How does a small helical protein hold on to a surface that is partly greasy and partly polar? Our target is ArsD, an arsenic metallochaperone from Acetobacterium. The site mixes hydrophobic helical side chains with acids, amides and loops, and any polar group that a binder covers needs a partner to replace the water it loses.

The target sequence is: MNKVEIYDPAMCCSSGVCGPGVDPELLRVAAMINVLEGEGKKILRHGLSEEPMAFVTSKIVNDLIVNEGVEVLPVTVVDGEVKKKKAYPSNTELAKWSGMTEEEIVKLTVKAQIATVIGK

We start from this 80-residue minibinder: SKENFILLLRFIRRLIPRRFGDSERGREALSLIDSAERAAEAGDDEGVVANLRELASVLDNDDRRIRALIKRLAARLASR

The two are predicted to dock like this:
Amino acid sequence: MNKVEIYDPAMCCSSGVCGPGVDPELLRVAAMINVLEGEGKKILRHGLSEEPMAFVTSKIVNDLIVNEGVEVLPVTVVDGEVKKKKAYPSNTELAKWSGMTEEEIVKLTVKAQIATVIGK
Amino acid sequence: SKENFILLLRFIRRLIPRRFGDSERGREALSLIDSAERAAEAGDDEGVVANLRELASVLDNDDRRIRALIKRLAARLASR
Repeated sequence: MNKVEIYDPAMCCSSGVCGPGVDPELLRVAAMINVLEGEGKKILRHGLSEEPMAFVTSKIVNDLIVNEGVEVLPVTVVDGEVKKKKAYPSNTELAKWSGMTEEEIVKLTVKAQIATVIGK
Repeated sequence: SKENFILLLRFIRRLIPRRFGDSERGREALSLIDSAERAAEAGDDEGVVANLRELASVLDNDDRRIRALIKRLAARLASR
């Protein structure tokens, strides 16, 4: 089982492009998720503004936010276990937790880094 | 649904005591969320929106993520 879920803070959009500003970290994450989707791996995204009930009904995420505050977001949960807090996972972490082999991780992280740099 | 809305308000209430339990602003925030919960239980959607908007106005820059969440939730309810 390789269920990867990212719980995003309340924000304008998850793509990293929001009005005149660009959030490079959100752009990087979106690019890597897109690359992994091309490999048939789905990473679930839950936004606090878009899906508040996902946060309310997840005991692990609910308790984490109550105990540490909303500033703990973003949080990544893999197979029901918290793997990352206060930061988005690296491209290597996203590939690894999606079940890619070591060779695939190297190939896919390079592909995503190129895509982020050239905007394609 | 009414039940999901009450659960969400209770979630918000747990956040407020954690951060503001010993301040006048925190106690005012608790009173406003309690009033929103009572309004939700009574099916008074306008009352919920009013209390959430006032709650957002008593929060400051130190609580900007919670304030933004509350503003968005109030807007979503008002549009229903």

The binder meets the target with its first and fourth helices. We compare each variant with the best design so far, which we call the template. Every structure and every change in binding here is computed, and none is measured.

## R14L

Against the template, the predicted outcome for R14L is a loss. On the binder's first helix, R14 hydrogen-bonds to target N62, forms a salt bridge with D63 and lies against V66. Leucine can make neither polar interaction, which may explain the loss, but this variant's placement is too uncertain to read its contacts.

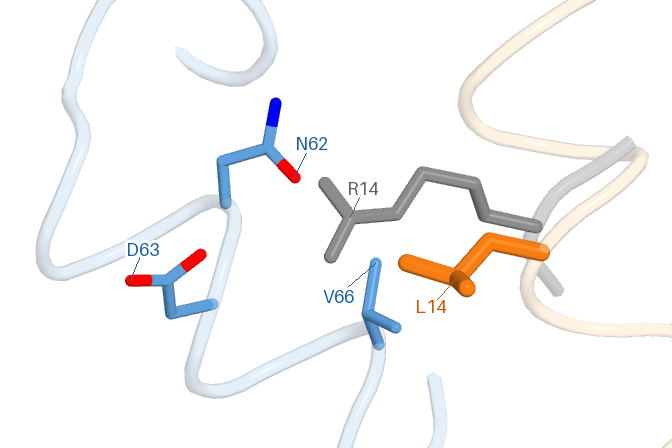
R14L, overlaid on the earlier design's pose, with the old side chain in gray, the new one in orange and target N62, D63 and V66 in blue. The close-ups each come from a single predicted structure, whose polar contacts are dashed; a bond that most other predictions lack is treated as absent in the text.

## L73F

L73F probably leaves the binder holding on about as tightly as before. At this fourth-helix position, neither leucine nor phenylalanine keeps a steady contact with the target, so the extra hydrophobic surface apparently goes unused.

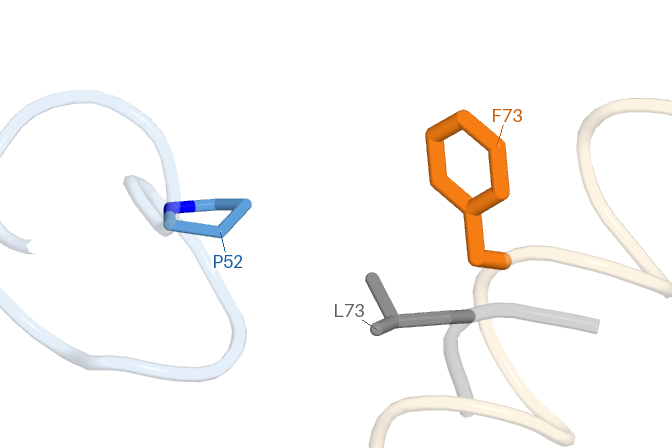
L73F, shown with target P52.

## R65E

With R65E, predicted binding improves greatly. The arginine, on the fourth helix, rests against target P9 and V70 and hydrogen-bonds to the backbone of V70. Glutamate keeps that packing, extends it to A10 and M11, and hydrogen-bonds to their backbone instead. A carboxylate is a natural acceptor for backbone NH groups, which is probably why it suits this loop. This variant becomes the template.

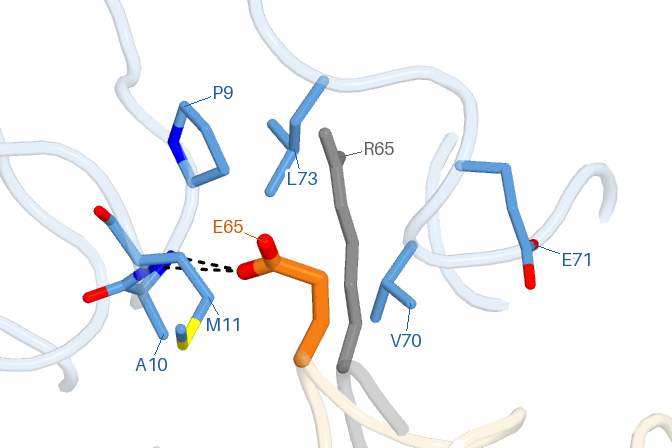
R65E, shown with target P9, A10, M11 and V70.

## L15F

Of the template and the L15F variant, the better predicted binder is the template, by a wide margin. L15, on the first helix, nestles against target I65 and V66. Phenylalanine leaves both and touches V70, suggesting that the ring does not fit where leucine sits.

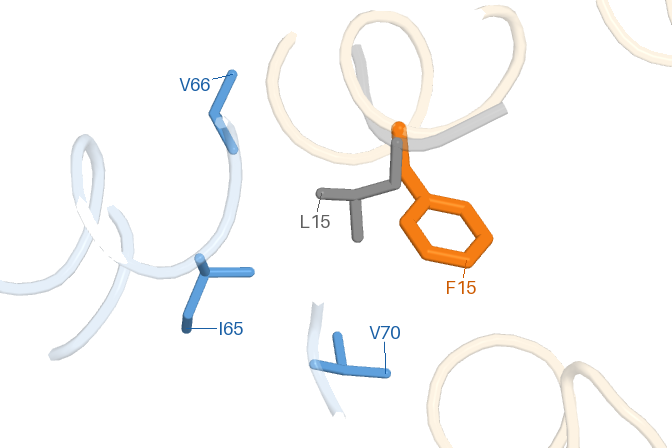
L15F, shown with target I65, V66 and V70.

## R14S

The R14S mutation seems to hurt predicted binding. The template's arginine hydrogen-bonds to target N62 and leans on V66, whereas serine only grazes V66. Since leucine also falls short, the position appears to need length and a polar tip together.

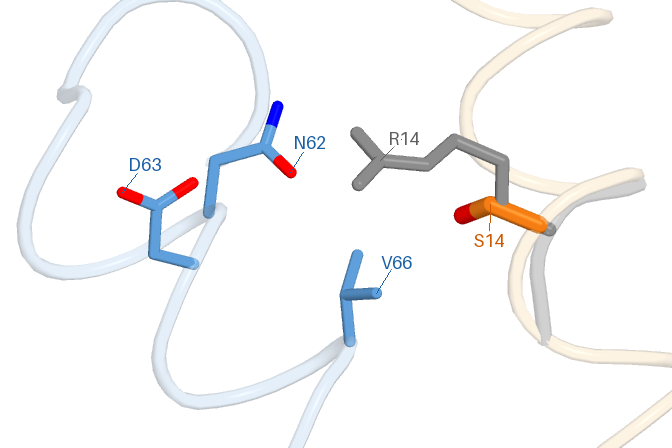
R14S, shown with target N62, D63 and V66.

## E65P

We can label E65P as lowering predicted affinity. Proline keeps only the contact with target V70, giving up the packing and hydrogen bonds along the P9 to M11 loop, and it may also strain the helix. Binder R72 gains a hydrogen bond to the backbone of target S49, evidently not enough to compensate.

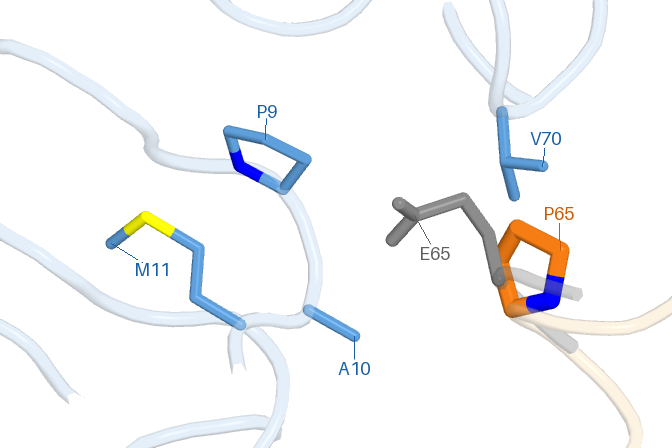
E65P, shown with target P9, A10, M11 and V70.

## R18I

For R18I, the computed outcome is a large loss against the template. R18 reaches from the first helix to hydrogen-bond with the backbone of target N67 and E68, and lies along E68 and G69. Those carbonyls, at the end of a target helix, likely welcome a positively charged donor. Isoleucine offers none and touches only V66. A new salt bridge from binder R19 to target E71 does not rescue it.

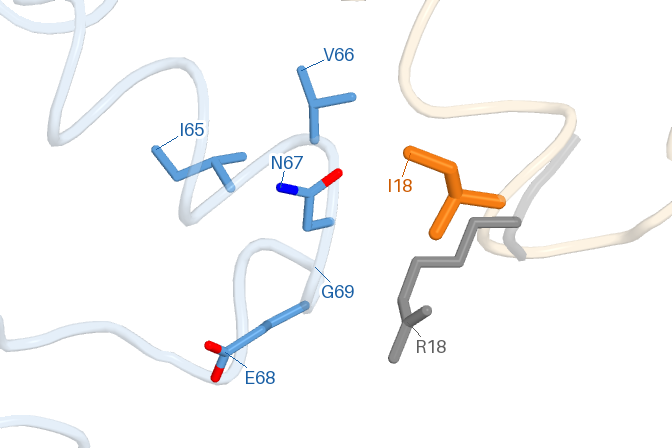
R18I, shown with target V66, N67, E68 and G69.

## L69F

L69F most likely leaves binding about as tight as it was. On the fourth helix, the leucine touches target L48, and the ring adds P52. Elsewhere, binder L8 picks up target M53, binder R64 meets target M11, and binder R72 hydrogen-bonds to the backbone of target A10. These added contacts bring no clear predicted benefit.

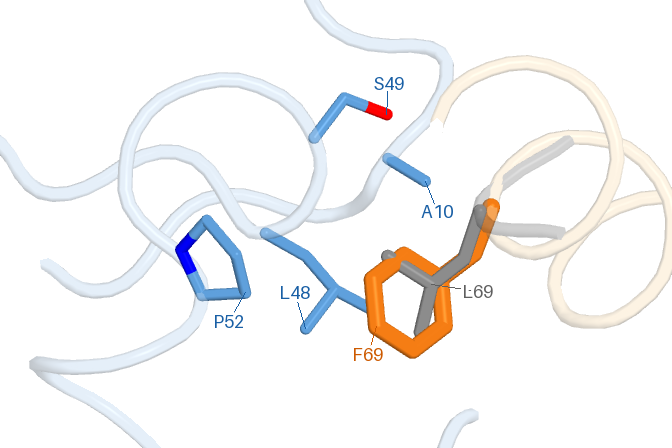
L69F, shown with target A10, L48, S49 and P52.

## L15I

With L15I, predicted binding holds steady. Isoleucine keeps target I65 but lets go of V66, while binder R19 gains a salt bridge to target E71. An aliphatic side chain of leucine's size seems acceptable here, even when branched differently.

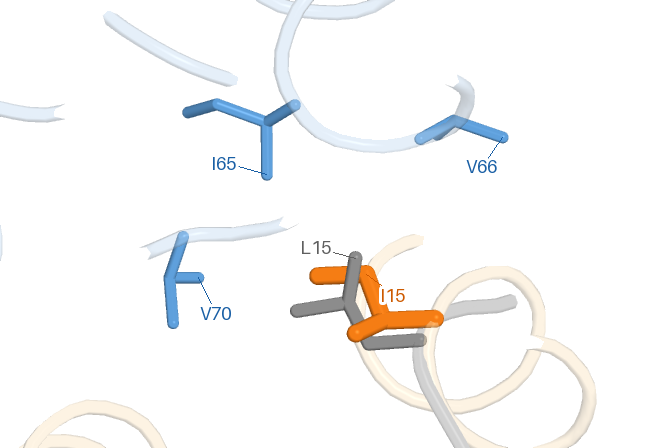
L15I, shown with target I65, V66 and V70.

## R64L

Between the template and R64L, neither is clearly the better predicted binder. Both arginine and leucine merely brush target M11 from the fourth helix, so the charge here seems to matter little.

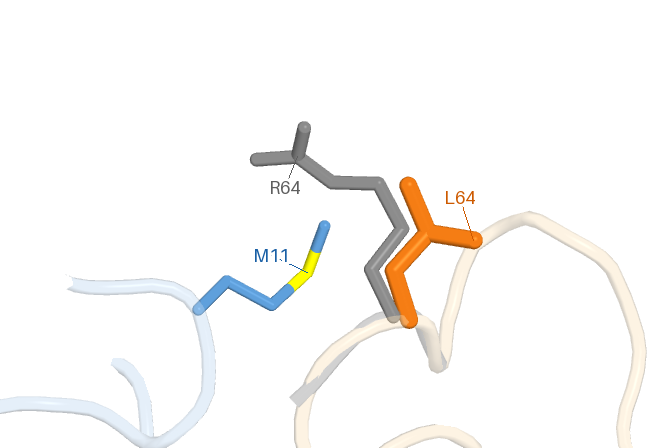
R64L, shown with target M11.

## R18W

The R18W mutation appears to hurt predicted binding badly. Tryptophan covers target N67, E68 and G69, but trades arginine's backbone hydrogen bonds to N67 and E68 for one to V66. Binder R14 also loses its bond to target N62, and binder I66 its contact with target V70, although binder R72 gains a bond to the target's S49 backbone. Taken with isoleucine, this suggests that bulk cannot replace arginine's flexible, charged reach.

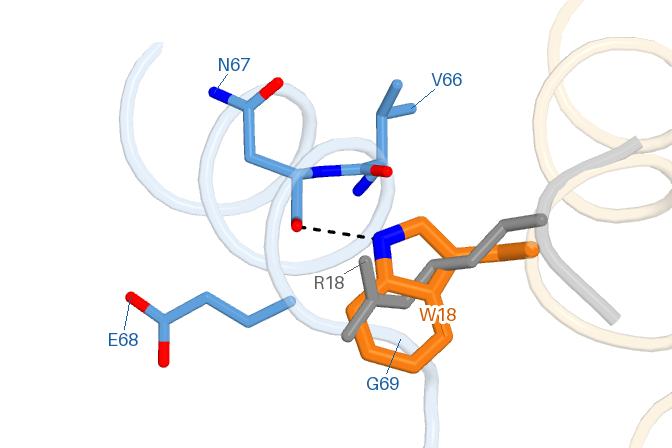
R18W, shown with target V66, N67, E68 and G69.

## L8A

L8A counts as strongly affinity-reducing in the prediction. L8, on the first helix, sits against target P52, while alanine only skims M53 and V56. Shortening the side chain probably leaves a gap in the hydrophobic contact. Binder R72 again bonds to the target's S49 backbone without making up the difference.

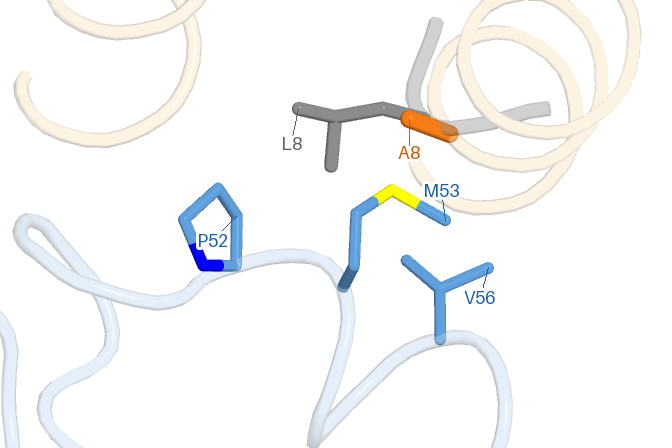
L8A, shown with target P52, M53 and V56.

## A68L

Next to the template, A68L is predicted to be a wash. On the fourth helix, alanine lightly touches target A10 and M11, and leucine settles against A10. There seems to be room for a larger residue, but little reward.

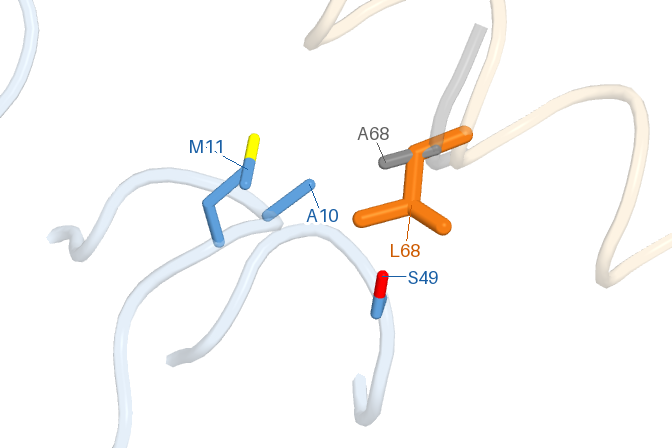
A68L, shown with target A10, M11 and S49.

## L73Q

L73Q is expected to leave the binder gripping far more tightly. Where leucine has no lasting contact, glutamine hydrogen-bonds to the backbone of target S49. Its neighbours on the fourth helix also engage target E50: R72 through a salt bridge, and R76 through packing and a backbone hydrogen bond. The amide plausibly anchors this helix to the loop, which neither leucine nor phenylalanine can do. This variant, carrying R65E/L73Q, becomes the template.

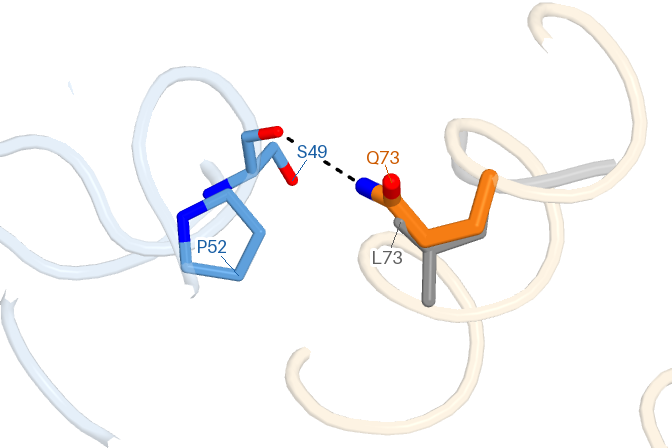
L73Q, shown with target S49 and P52.

## L69F with Q73 present

With L69F on this template, predicted binding weakens. Leucine now touches both target L48 and P52, so the ring adds no partner of its own, though binder A68 gains contact with target M11. The contacts do not explain the loss, but we see that a mutation can be neutral in one background and costly in another.

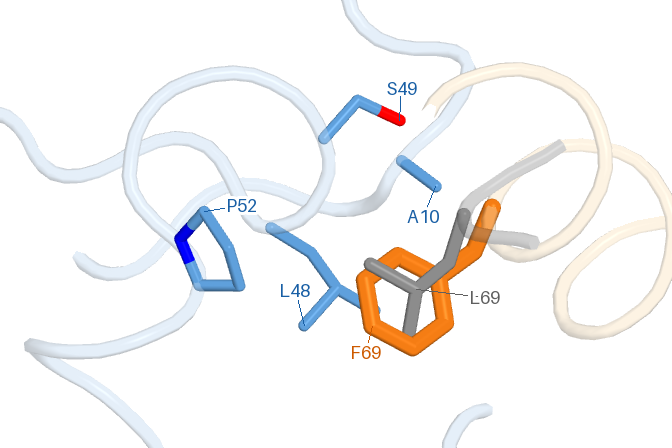
L69F in the R65E/L73Q background, shown with target A10, L48, S49 and P52.

## L15F with Q73 present

Of the template and this L15F variant, the template is predicted to bind far better. This time the ring keeps target I65 and V66 and adds V70, so lost contacts cannot be the general explanation. Its bulk or shape is the likelier problem in both backgrounds.

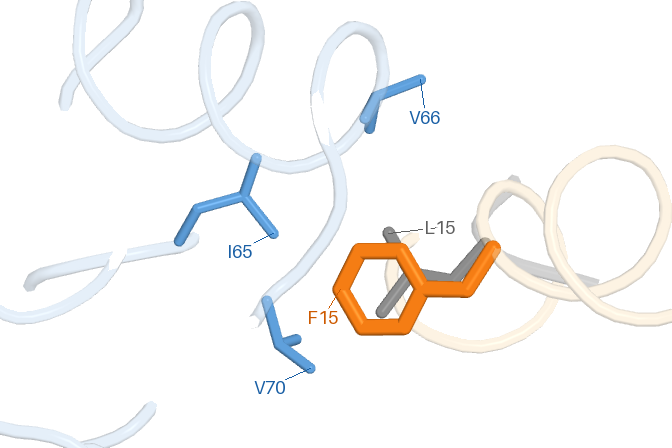
L15F in the R65E/L73Q background, shown with target I65, V66 and V70.

## L15V

The L15V mutation seems to do little to predicted binding. Valine, like leucine, touches target I65 and V66. Binder R14 loses its polar links to target N62 and D63, and binder R18 its bond to the target's E68 backbone. The contacts do not show why this costs so little, so we should be wary of calling any single bond essential. The template stays.

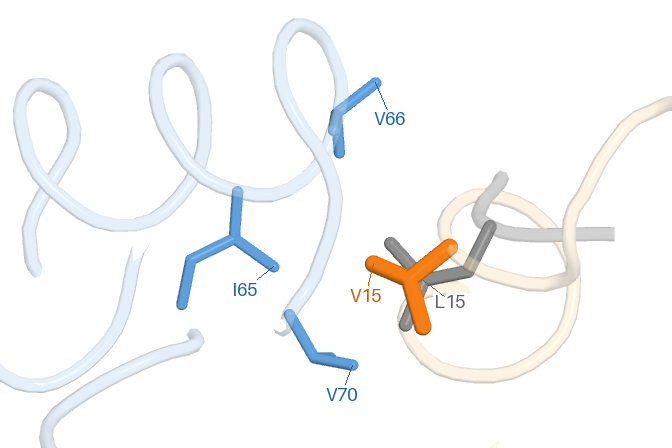
L15V, shown with target I65, V66 and V70.

## What this target wants

The best design overall is R65E/L73Q, with a confidently modelled interface and far better predicted binding than the start.

Its sequence is: SKENFILLLRFIRRLIPRRFGDSERGREALSLIDSAERAAEAGDDEGVVANLRELASVLDNDDREIRALIKRQAARLASR

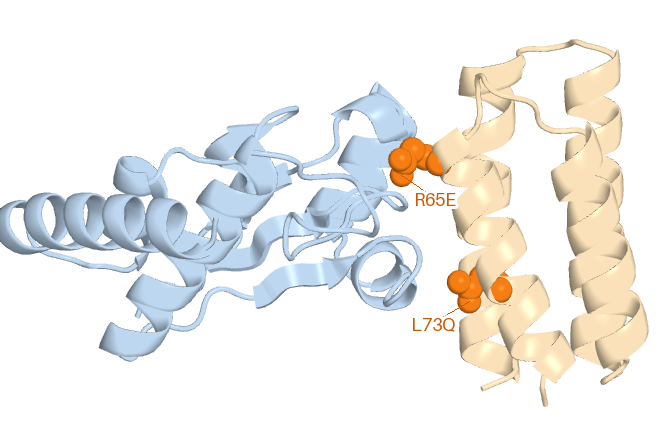
The final complex, with the target in pale blue, the binder in pale orange and the mutated side chains, E65 and Q73, as orange spheres.

On the binder's first helix, the predictions favor a fitted hydrophobic core: leucine at 8 against target P52 and V56, and leucine, isoleucine or valine at 15 by target I65 and V66. Binder F11 lies between them, against target V56, N62, I65 and V66, though no variant tests it. Alongside, they favor arginine at 14, facing target N62 and D63, and at 18, facing the backbone around target E68.

On the fourth helix, they favor polar side chains that meet loop backbone: glutamate at 65 for the target's A10 loop, and glutamine at 73 for target S49, with binder R72 and R76 engaging target E50. Leucine is preferred at 69, while the mutations tried at 64 and 68 make little difference.

The predictions argue against shrinking binder L8 to alanine, replacing R14 or R18 with uncharged residues, and placing proline at 65 or phenylalanine at 15 or, once Q73 is present, at 69. In these models, added hydrophobic bulk brings no gain, and the advances come from hydrogen-bonding partners for the target's exposed backbone.